The target is DNA mismatch repair protein MutT from a Bacillus species, possibly a single domain of it: MSSNNDIREEVSLQKIISFGEQNFGKEYITRPGAYGIIFNTEKNKIAITKHLGKYFLIGGGVEEGETPEDCLRREFLEEAGWYVKIEKYIGTAQRYFYSTNQYEYMHSIGDFYVCQRLEGFTEPIEQDHEICWVEPQQAAGLLFHEHQSWAVKQALELVI

The starting design is an 86-residue minibinder: PSEEERRELREQHAELIEQIRQARQQERAPAREEAEIAEEQQENSGISEEEVEEAREELRQKMREYQQERREAWKELEKVMELLAQ

Modelled complex:
Amino acid sequence: MSSNNDIREEVSLQKIISFGEQNFGKEYITRPGAYGIIFNTEKNKIAITKHLGKYFLIGGGVEEGETPEDCLRREFLEEAGWYVKIEKYIGTAQRYFYSTNQYEYMHSIGDFYVCQRLEGFTEPIEQDHEICWVEPQQAAGLLFHEHQSWAVKQALELVI
Amino acid sequence: PSEEERRELREQHAELIEQIRQARQQERAPAREEAEIAEEQQENSGISEEEVEEAREELRQKMREYQQERREAWKELEKVMELLAQ
């Protein structure tokens, strides 16, 4: 027996999963970000980046005046030297943490996309990133941030 | 485009990539300086809050200038990429 709550389910499917504990009474700086997952041709591996001994999805903070797609195009050129387009929205997830680098409480909101690599490439602008092709299940265990691991798991459900 | 035109576009592409790399590198120094000032304020209550905020704002202005240079170079790079794709 369906109820009117099923209509609310469709609207609330956009609720944002949250990681980290919010410290009551602290003021958080909100940082929107966009991240991309690219599958290889066989769809059995994804590209992640290794930076300073830690693994991340390719992406980063959305800058003033950028759409999420602008951000992804910029970040993929910077970290990988790749040209990309967005294929599919995976979802949004957020993380609360204290930044010991900035001495600020941070609220990261990440938008996650499946992306397609386009023809051509260039030298990556940031030379301190190494691109690794790994199986998605392995990537979910390697990624440093929980909301990025979540996004990989969601992407597997969309592709498979 | 002709082969000569493609060569010129690839040279422009390389120059723009280097401009972006340099601007991003230059942005890192004022960002580090701002973080150091914030750390000192946590450790030293005798520093004037007004002087600290003024110094941080000057560093943020430098960062915004480099960010603008980088964004302008990105717009030009997209034009070059569109021409190379023809």

The site mixes charged and nonpolar surface. A target helix presents Arg73, Arg74, Leu77 and Glu78, loops supply Glu63, Glu64, Tyr83, Ile125 and Glu126, and a strand carries Tyr103. On binder helix 1, Ile17, Ile20 and Arg21 gather around target Ile125, while Arg24 pairs with target Glu78 and Glu126. On binder helix 2, Trp74 lies against the target helix, flanked by salt bridges from Arg70 to target Glu63 and from binder Glu78 to target Arg73.

All structures and binding outcomes here are computed rather than measured. Each trial makes changes to the binder's parent sequence, meaning the best design so far, and is compared with it.

## Trial 1: positions 21 and 81

With p.Arg21Gln and p.Met81Ile, predicted binding is reduced. In the parent sequence, Arg21 hydrogen-bonds to the backbone of target Ile125, and Met81 on helix 2 rests against target Tyr83. The shorter replacements may reach these partners less well, but the variant cannot be placed reliably on the target, so its contacts are unknown. Neither change is kept.

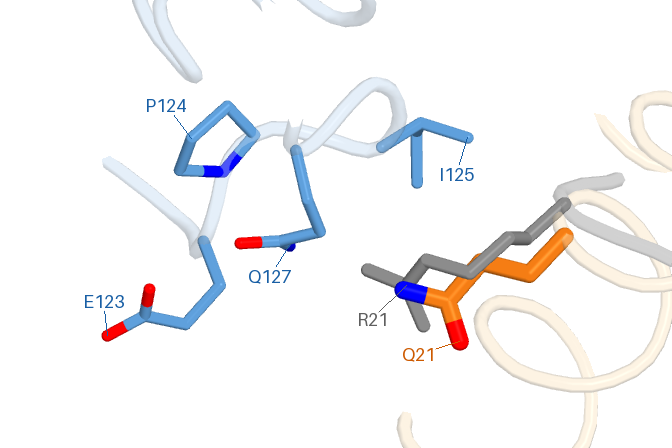
The change p.Arg21Gln near target Pro124 and Ile125, with the old side chain in gray, the new one in orange and target residues in blue. These views use one predicted model apiece and draw its polar contacts as dashes; a bond that most other predictions lack is treated as absent in the text.

## Trial 2: positions 35, 70 and 71

The combination of p.Ala35Gln, p.Arg70Asn and p.Arg71Tyr is predicted to be deleterious and is dropped. Ala35 on helix 1 only grazes target Asn101, whereas Arg70 pairs with target Glu63 and Arg71 hydrogen-bonds to the backbone of target Glu64. The new arrangement is uncertain, though removing two positive charges beside an acidic loop is a plausible cost.

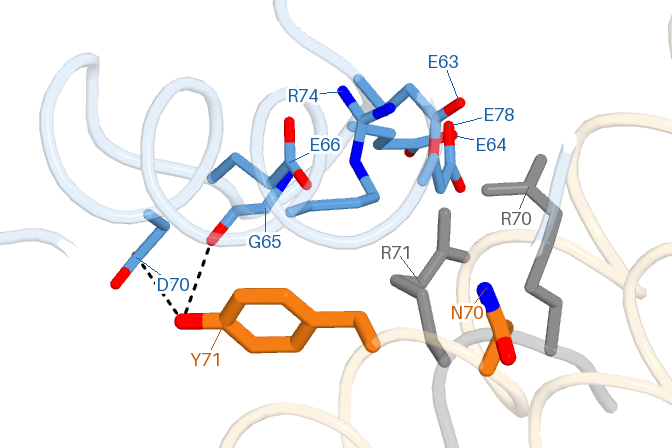
The changes p.Arg71Tyr and p.Arg70Asn, with target Glu63, Glu64 and Glu66.

## Trial 3: positions 70 and 78

A variant carrying p.Arg70His and p.Glu78Gln is expected to be a weaker binder. The original residues form salt bridges with target Glu63 and Arg73, respectively. Histidine is mostly uncharged at neutral pH and glutamine has no charge, so both bridges are probably lost, although no dependable model of the complex confirms this. The parent sequence stays.

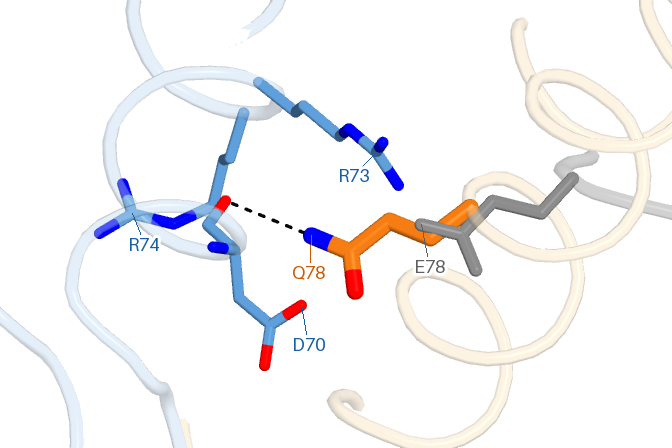
The binder change p.Glu78Gln, with target Asp70, Arg73 and Arg74.

## Trial 4: positions 70 and 74

Pairing p.Arg70His with p.Trp74Gln is predicted to be damaging. Besides giving up the charge facing target Glu63, it puts a polar amide where tryptophan covers target Arg74, Leu77, Glu78 and Ile125. Glutamine may suit that partly nonpolar surface poorly, but how the variant sits is unresolved. Both changes are discarded.

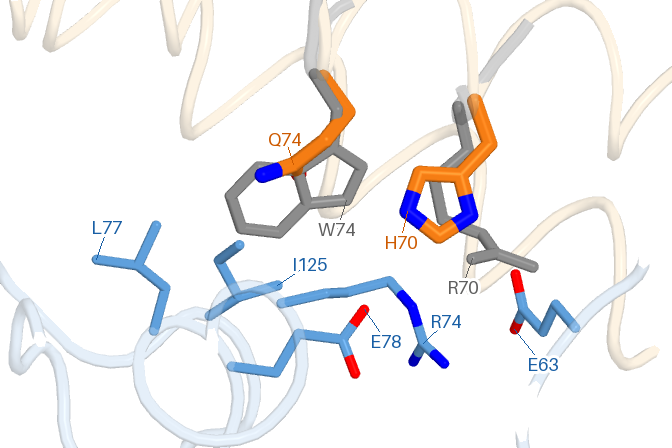
The changes p.Trp74Gln and p.Arg70His, overlaid on the earlier design's pose, with target Glu63, Arg74, Leu77 and Ile125.

## Trial 5: positions 39 and 81

Predicted binding is reduced by p.Glu39Val with p.Met81Gln, and neither is retained. Both original residues lean on target tyrosines, Glu39 from helix 1 on Tyr103 and Met81 on Tyr83. Without a trustworthy structure for the variant, the contacts cannot explain the loss.

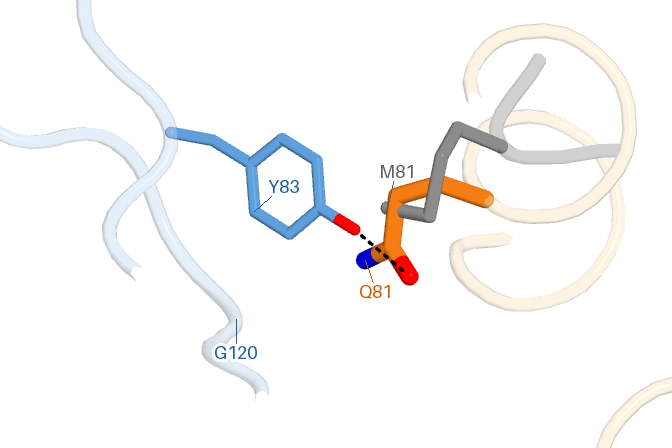
The change p.Met81Gln, with target Tyr83 and Gly120.

## Trial 6: positions 67 and 74

With p.Gln67Arg and p.Trp74Leu, the design is expected to be a much stronger binder. Gln67 on helix 2 has no consistent partner, but arginine lies along target Glu63 and forms a salt bridge with it. Leu74 retains only target Arg74 from the tryptophan's broad footprint. Elsewhere, binder Ile17, Arg24 and Gln42 gain packing against target Leu77, Ile125 and Tyr103, respectively.

The added charge may anchor the acidic loop while the smaller leucine lets helix 1 settle, although their contributions cannot be separated. Both changes enter the parent sequence.

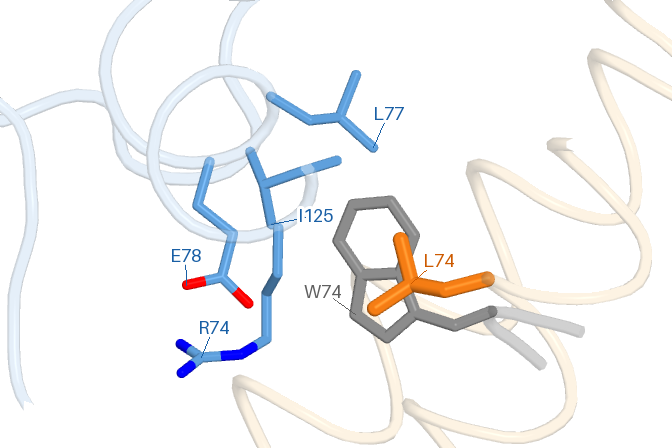
The change p.Trp74Leu, with target Arg74, Leu77, Glu78 and Ile125.

## Trial 7: positions 39, 42 and 78

Together, p.Glu39Gly, p.Gln42Arg and p.Glu78Arg are predicted to be neutral. Binder positions 39 and 42 lose their packing against target Tyr103, and Arg42 merely brushes target Tyr98. Arg78 still lies against target Arg73, but like charges replace the salt bridge. These apparent losses do not explain the even result, which suggests that the old contacts are dispensable. The parent sequence stands.

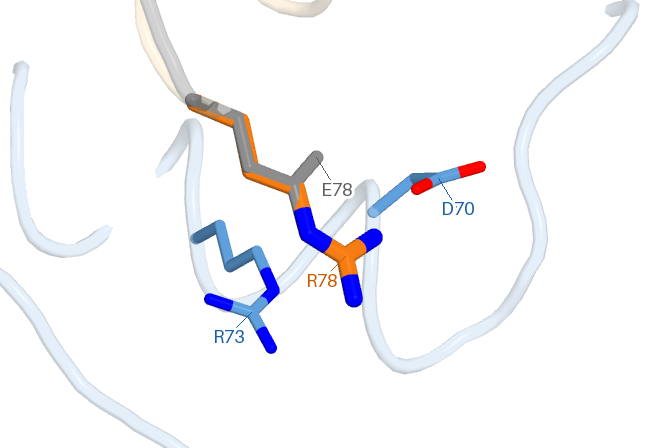
The binder change p.Glu78Arg, with target Asp70 and Arg73.

## Trial 8: positions 17, 21 and 42

The set p.Ile17His, p.Arg21Ile and p.Gln42Phe is predicted to be strongly deleterious and is rejected. His17 gives up target Leu77 for hydrogen bonds to target Thr122 and the Glu123 backbone. Ile21 and Phe42 preserve packing with target Ile125 and Tyr103. On helix 2, the salt bridge from Arg67 to target Glu63 passes to Arg71, and both Arg70 and Arg71 lose some packing. This rearrangement may be the cost, but it cannot be traced to one change.

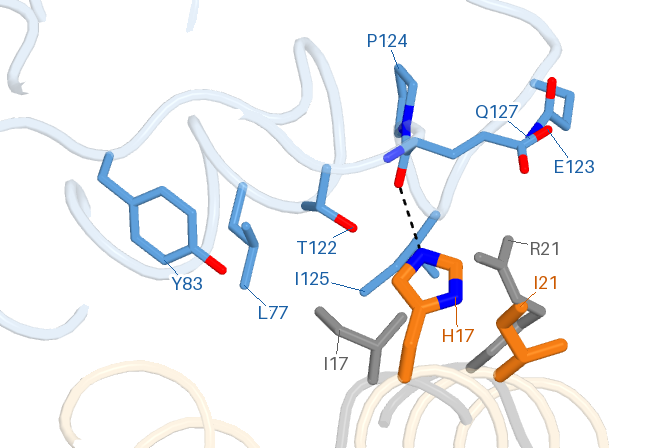
The changes p.Ile17His and p.Arg21Ile, with target Leu77, Thr122, Glu123 and Ile125.

## Trial 9: positions 24, 38 and 74

With p.Arg24His, p.Ala38Leu and p.Leu74Trp, predicted binding is greatly reduced. His24 hydrogen-bonds to target Glu78 and Glu126 but lacks the salt bridge to the latter. Leu38 on helix 1 adds contact with target Gln102, and Trp74 spreads over target Arg73, Arg74 and Leu77, while binder Arg67 loses its hold on target Glu63. The extra packing apparently fails to make up for the lost charge pairs. None of the changes is kept.

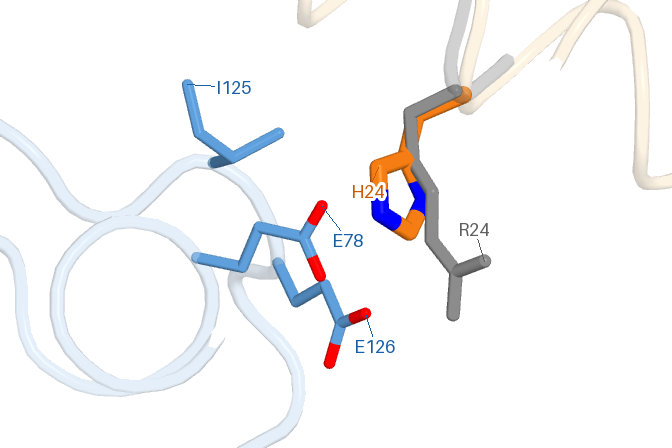
The change p.Arg24His, with target Glu78, Ile125 and Glu126.

## Trial 10: positions 39, 42 and 78

Combining p.Glu39Arg, p.Gln42His and p.Glu78Phe is predicted to be advantageous. Arg39 and His42 rest against target Tyr103, as their predecessors do. Phe78 forfeits the salt bridge with target Arg73 but stays against that side chain and also reaches target Tyr83. An aromatic ring can pack well with both arginine and tyrosine, which offers a possible reason, though the change is not tested alone. All three are carried forward.

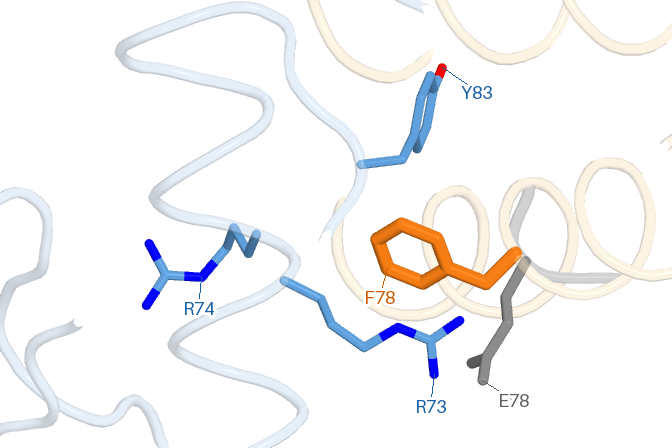
The binder change p.Glu78Phe, with target Arg73, Arg74 and Tyr83.

## Trial 11: positions 21 and 81

The variant with p.Arg21His and p.Met81Ala is expected to be a weaker binder and is set aside. Binder position 21 makes only glancing contact before and after. Ala81 still meets target Tyr83, and contact with target Leu77 shifts from binder Ile17 to Phe78. Alanine may cover the tyrosine less well, but the contacts give no clear cause.

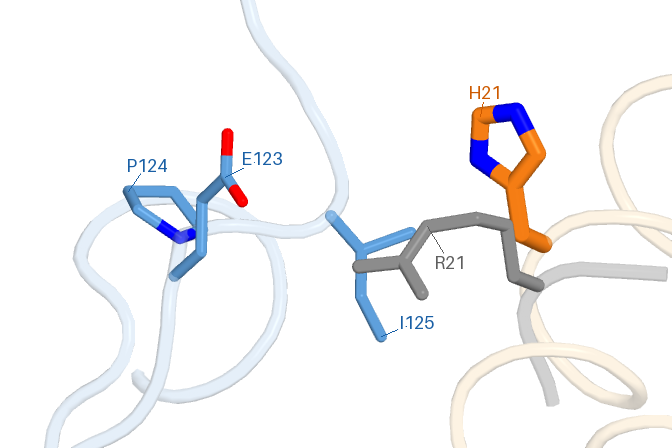
The change p.Arg21His, with target Glu123, Pro124 and Ile125.

## Trial 12: positions 17 and 81

With p.Ile17His and p.Met81Asn, predicted binding is improved. His17 leaves target Leu77, lies along target Thr122, Glu123 and Ile125, and hydrogen-bonds to the Glu123 backbone. Asn81 keeps contact with target Tyr83 and adds a hydrogen bond to the backbone of target Glu119. Binder His13 also gains packing with target Thr122, and binder Leu77 with target Leu77.

Polar side chains seem useful here when they reach the loop backbone. His17 also appears in the much poorer variant of trial 8, so the accompanying changes evidently matter. Both changes join the parent sequence.

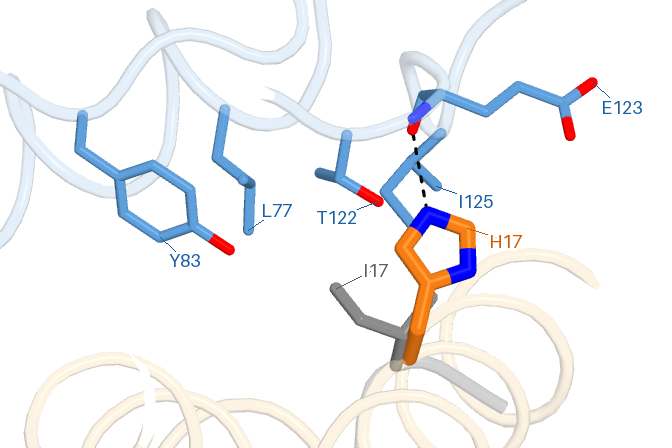
The change p.Ile17His, with target Leu77, Thr122, Glu123 and Ile125.

## Trial 13: positions 21 and 39

The pair p.Arg21Phe and p.Arg39Tyr is predicted to be tolerated, with no clear gain. Phe21 sits more fully against target Ile125 than arginine does, and Tyr39 maintains contact with target Tyr103. Neither position appears to require a positive charge. The parent sequence is retained.

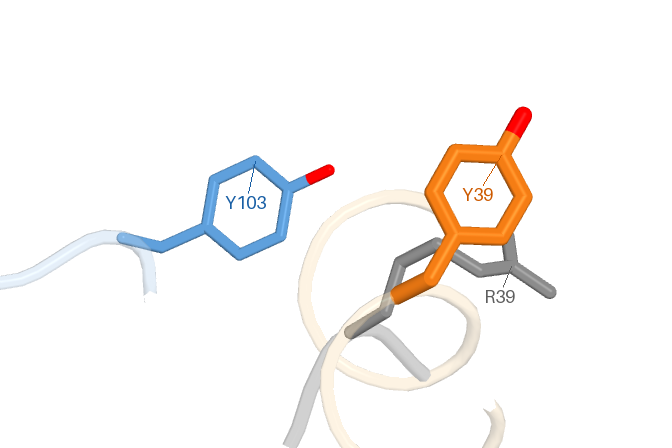
The change p.Arg39Tyr, with target Tyr103.

## Trial 14: positions 39, 70 and 71

Introducing p.Arg39His, p.Arg70His and p.Arg71Leu is predicted to be severely damaging. His39 replaces packing against target Tyr103 with a hydrogen bond. Arg70 forms salt bridges with target Glu63 and Glu78, whereas His70 offers only a hydrogen bond to the latter. Leu71 touches target Glu66, but its side chain cannot hydrogen-bond to the target Glu64 backbone. As in trial 2, removing arginines from this acidic region is the likely cost, and the variant is dropped.

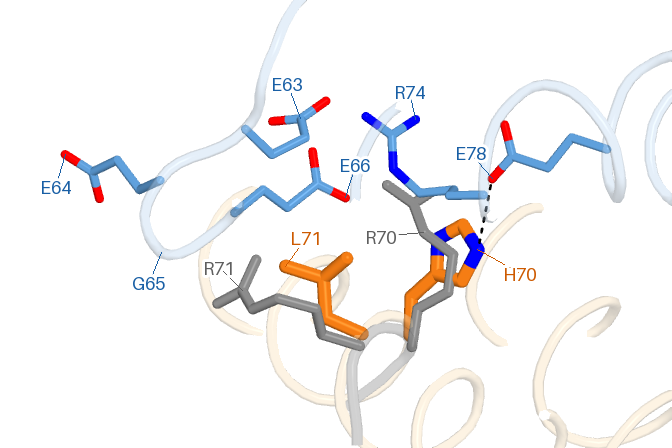
The changes p.Arg71Leu and p.Arg70His, with target Glu63, Glu64, Glu66 and Glu78.

## Trial 15: positions 21, 67 and 74

After p.Arg21Ile, p.Arg67Tyr and p.Leu74Met, predicted binding is reduced. Ile21 gains packing with target Ile125 and Met74 with target Leu77. Tyr67 lies along target Glu63 and Glu64 and hydrogen-bonds to the latter's backbone, but cannot form the Glu63 salt bridge. That loss may outweigh the gains, which include a salt bridge from binder Arg24 to target Glu78. The changes are not adopted.

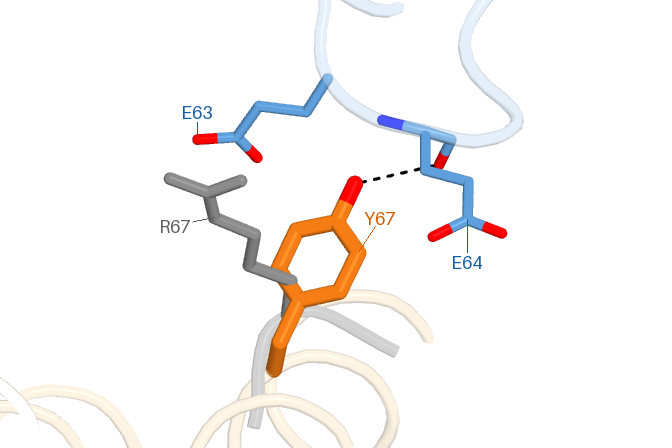
The change p.Arg67Tyr, with target Glu63 and Glu64.

## Trial 16: positions 61 and 77

The helix 2 changes p.Gln61Ala and p.Leu77Ile leave predicted binding essentially unchanged. Binder position 61 has no consistent partner in either form. Ile77 only skims target Leu77 and Tyr83, where leucine makes fuller contact, while binder Arg21 gains packing with target Ile125. These shifts may be minor or may cancel, and the parent sequence stays.

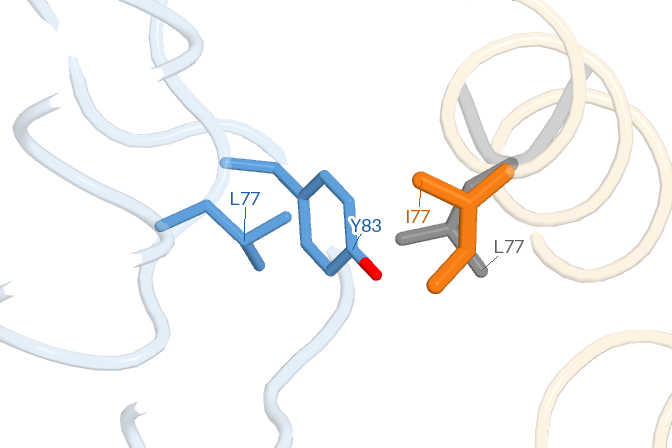
The binder change p.Leu77Ile, with target Leu77 and Tyr83.

## Trial 17: positions 24 and 31

Together, p.Arg24Lys and p.Ala31Gly are predicted to be neutral. Lys24 preserves the packing with target Ile125 and the salt bridge to target Glu126, and also pairs with target Glu78, suggesting that either long, positive side chain can serve. Position 31 on helix 1 makes no lasting contact before or after. Neither change is carried forward.

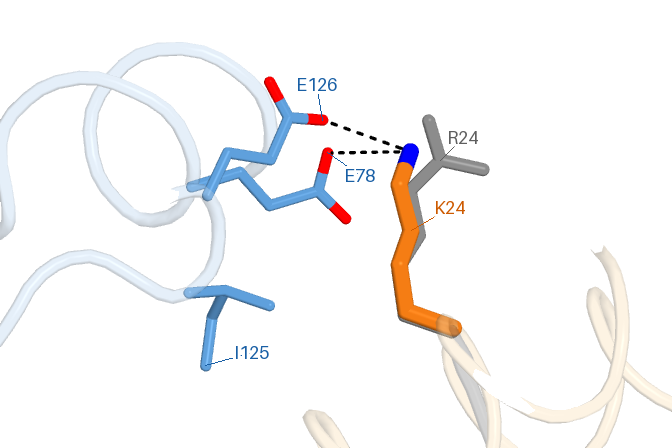
The change p.Arg24Lys, with target Glu78, Ile125 and Glu126.

## The resulting design

The best design comes from trial 12 and is expected to be a much stronger binder than the start, with a confidently predicted interface. It carries p.Ile17His, p.Glu39Arg, p.Gln42His, p.Gln67Arg, p.Trp74Leu, p.Glu78Phe and p.Met81Asn.

Its sequence is: PSEEERRELREQHAELHEQIRQARQQERAPAREEAEIAREQHENSGISEEEVEEAREELRQKMREYRQERREALKELFKVNELLAQ

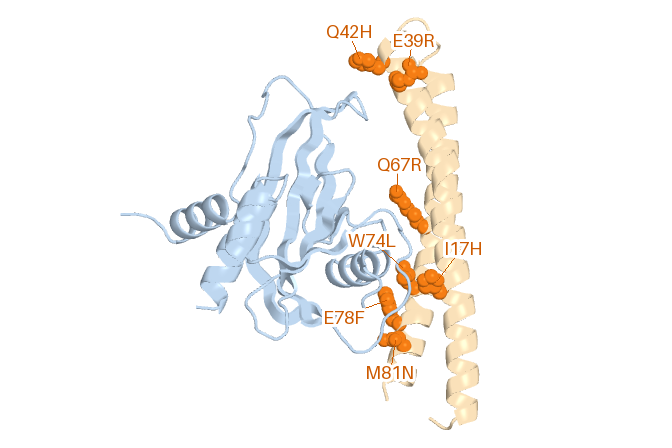
The whole final complex, with the target in pale blue, the binder in pale orange and side chains that differ from the start as orange spheres.

## What this target wants

Because every trial combines changes, preferences at single positions are inferences. The predictions most consistently favor arginines at binder positions 67, 70 and 71, facing target Glu63, Glu64 and Glu78. They also favor arginine or lysine at position 24, beside target Ile125 and Glu126.

For packing, they favor binder Leu74 against target Arg74 and Phe78 against target Arg73 and Tyr83. Binder His17 and Asn81 are favored as a pair, each hydrogen-bonding to target loop backbone. Positions 39 and 42, near target Tyr103, accept several kinds of side chain. Binder His13, Ile20 and Glu82 contact target Tyr83, Ile125 and Arg73, respectively, but remain untested.

The predictions argue against removing positive charge opposite the target's glutamates, against tryptophan, glutamine or methionine in place of binder Leu74, and against extra packing that comes at the expense of the salt bridge from binder Arg67 to target Glu63.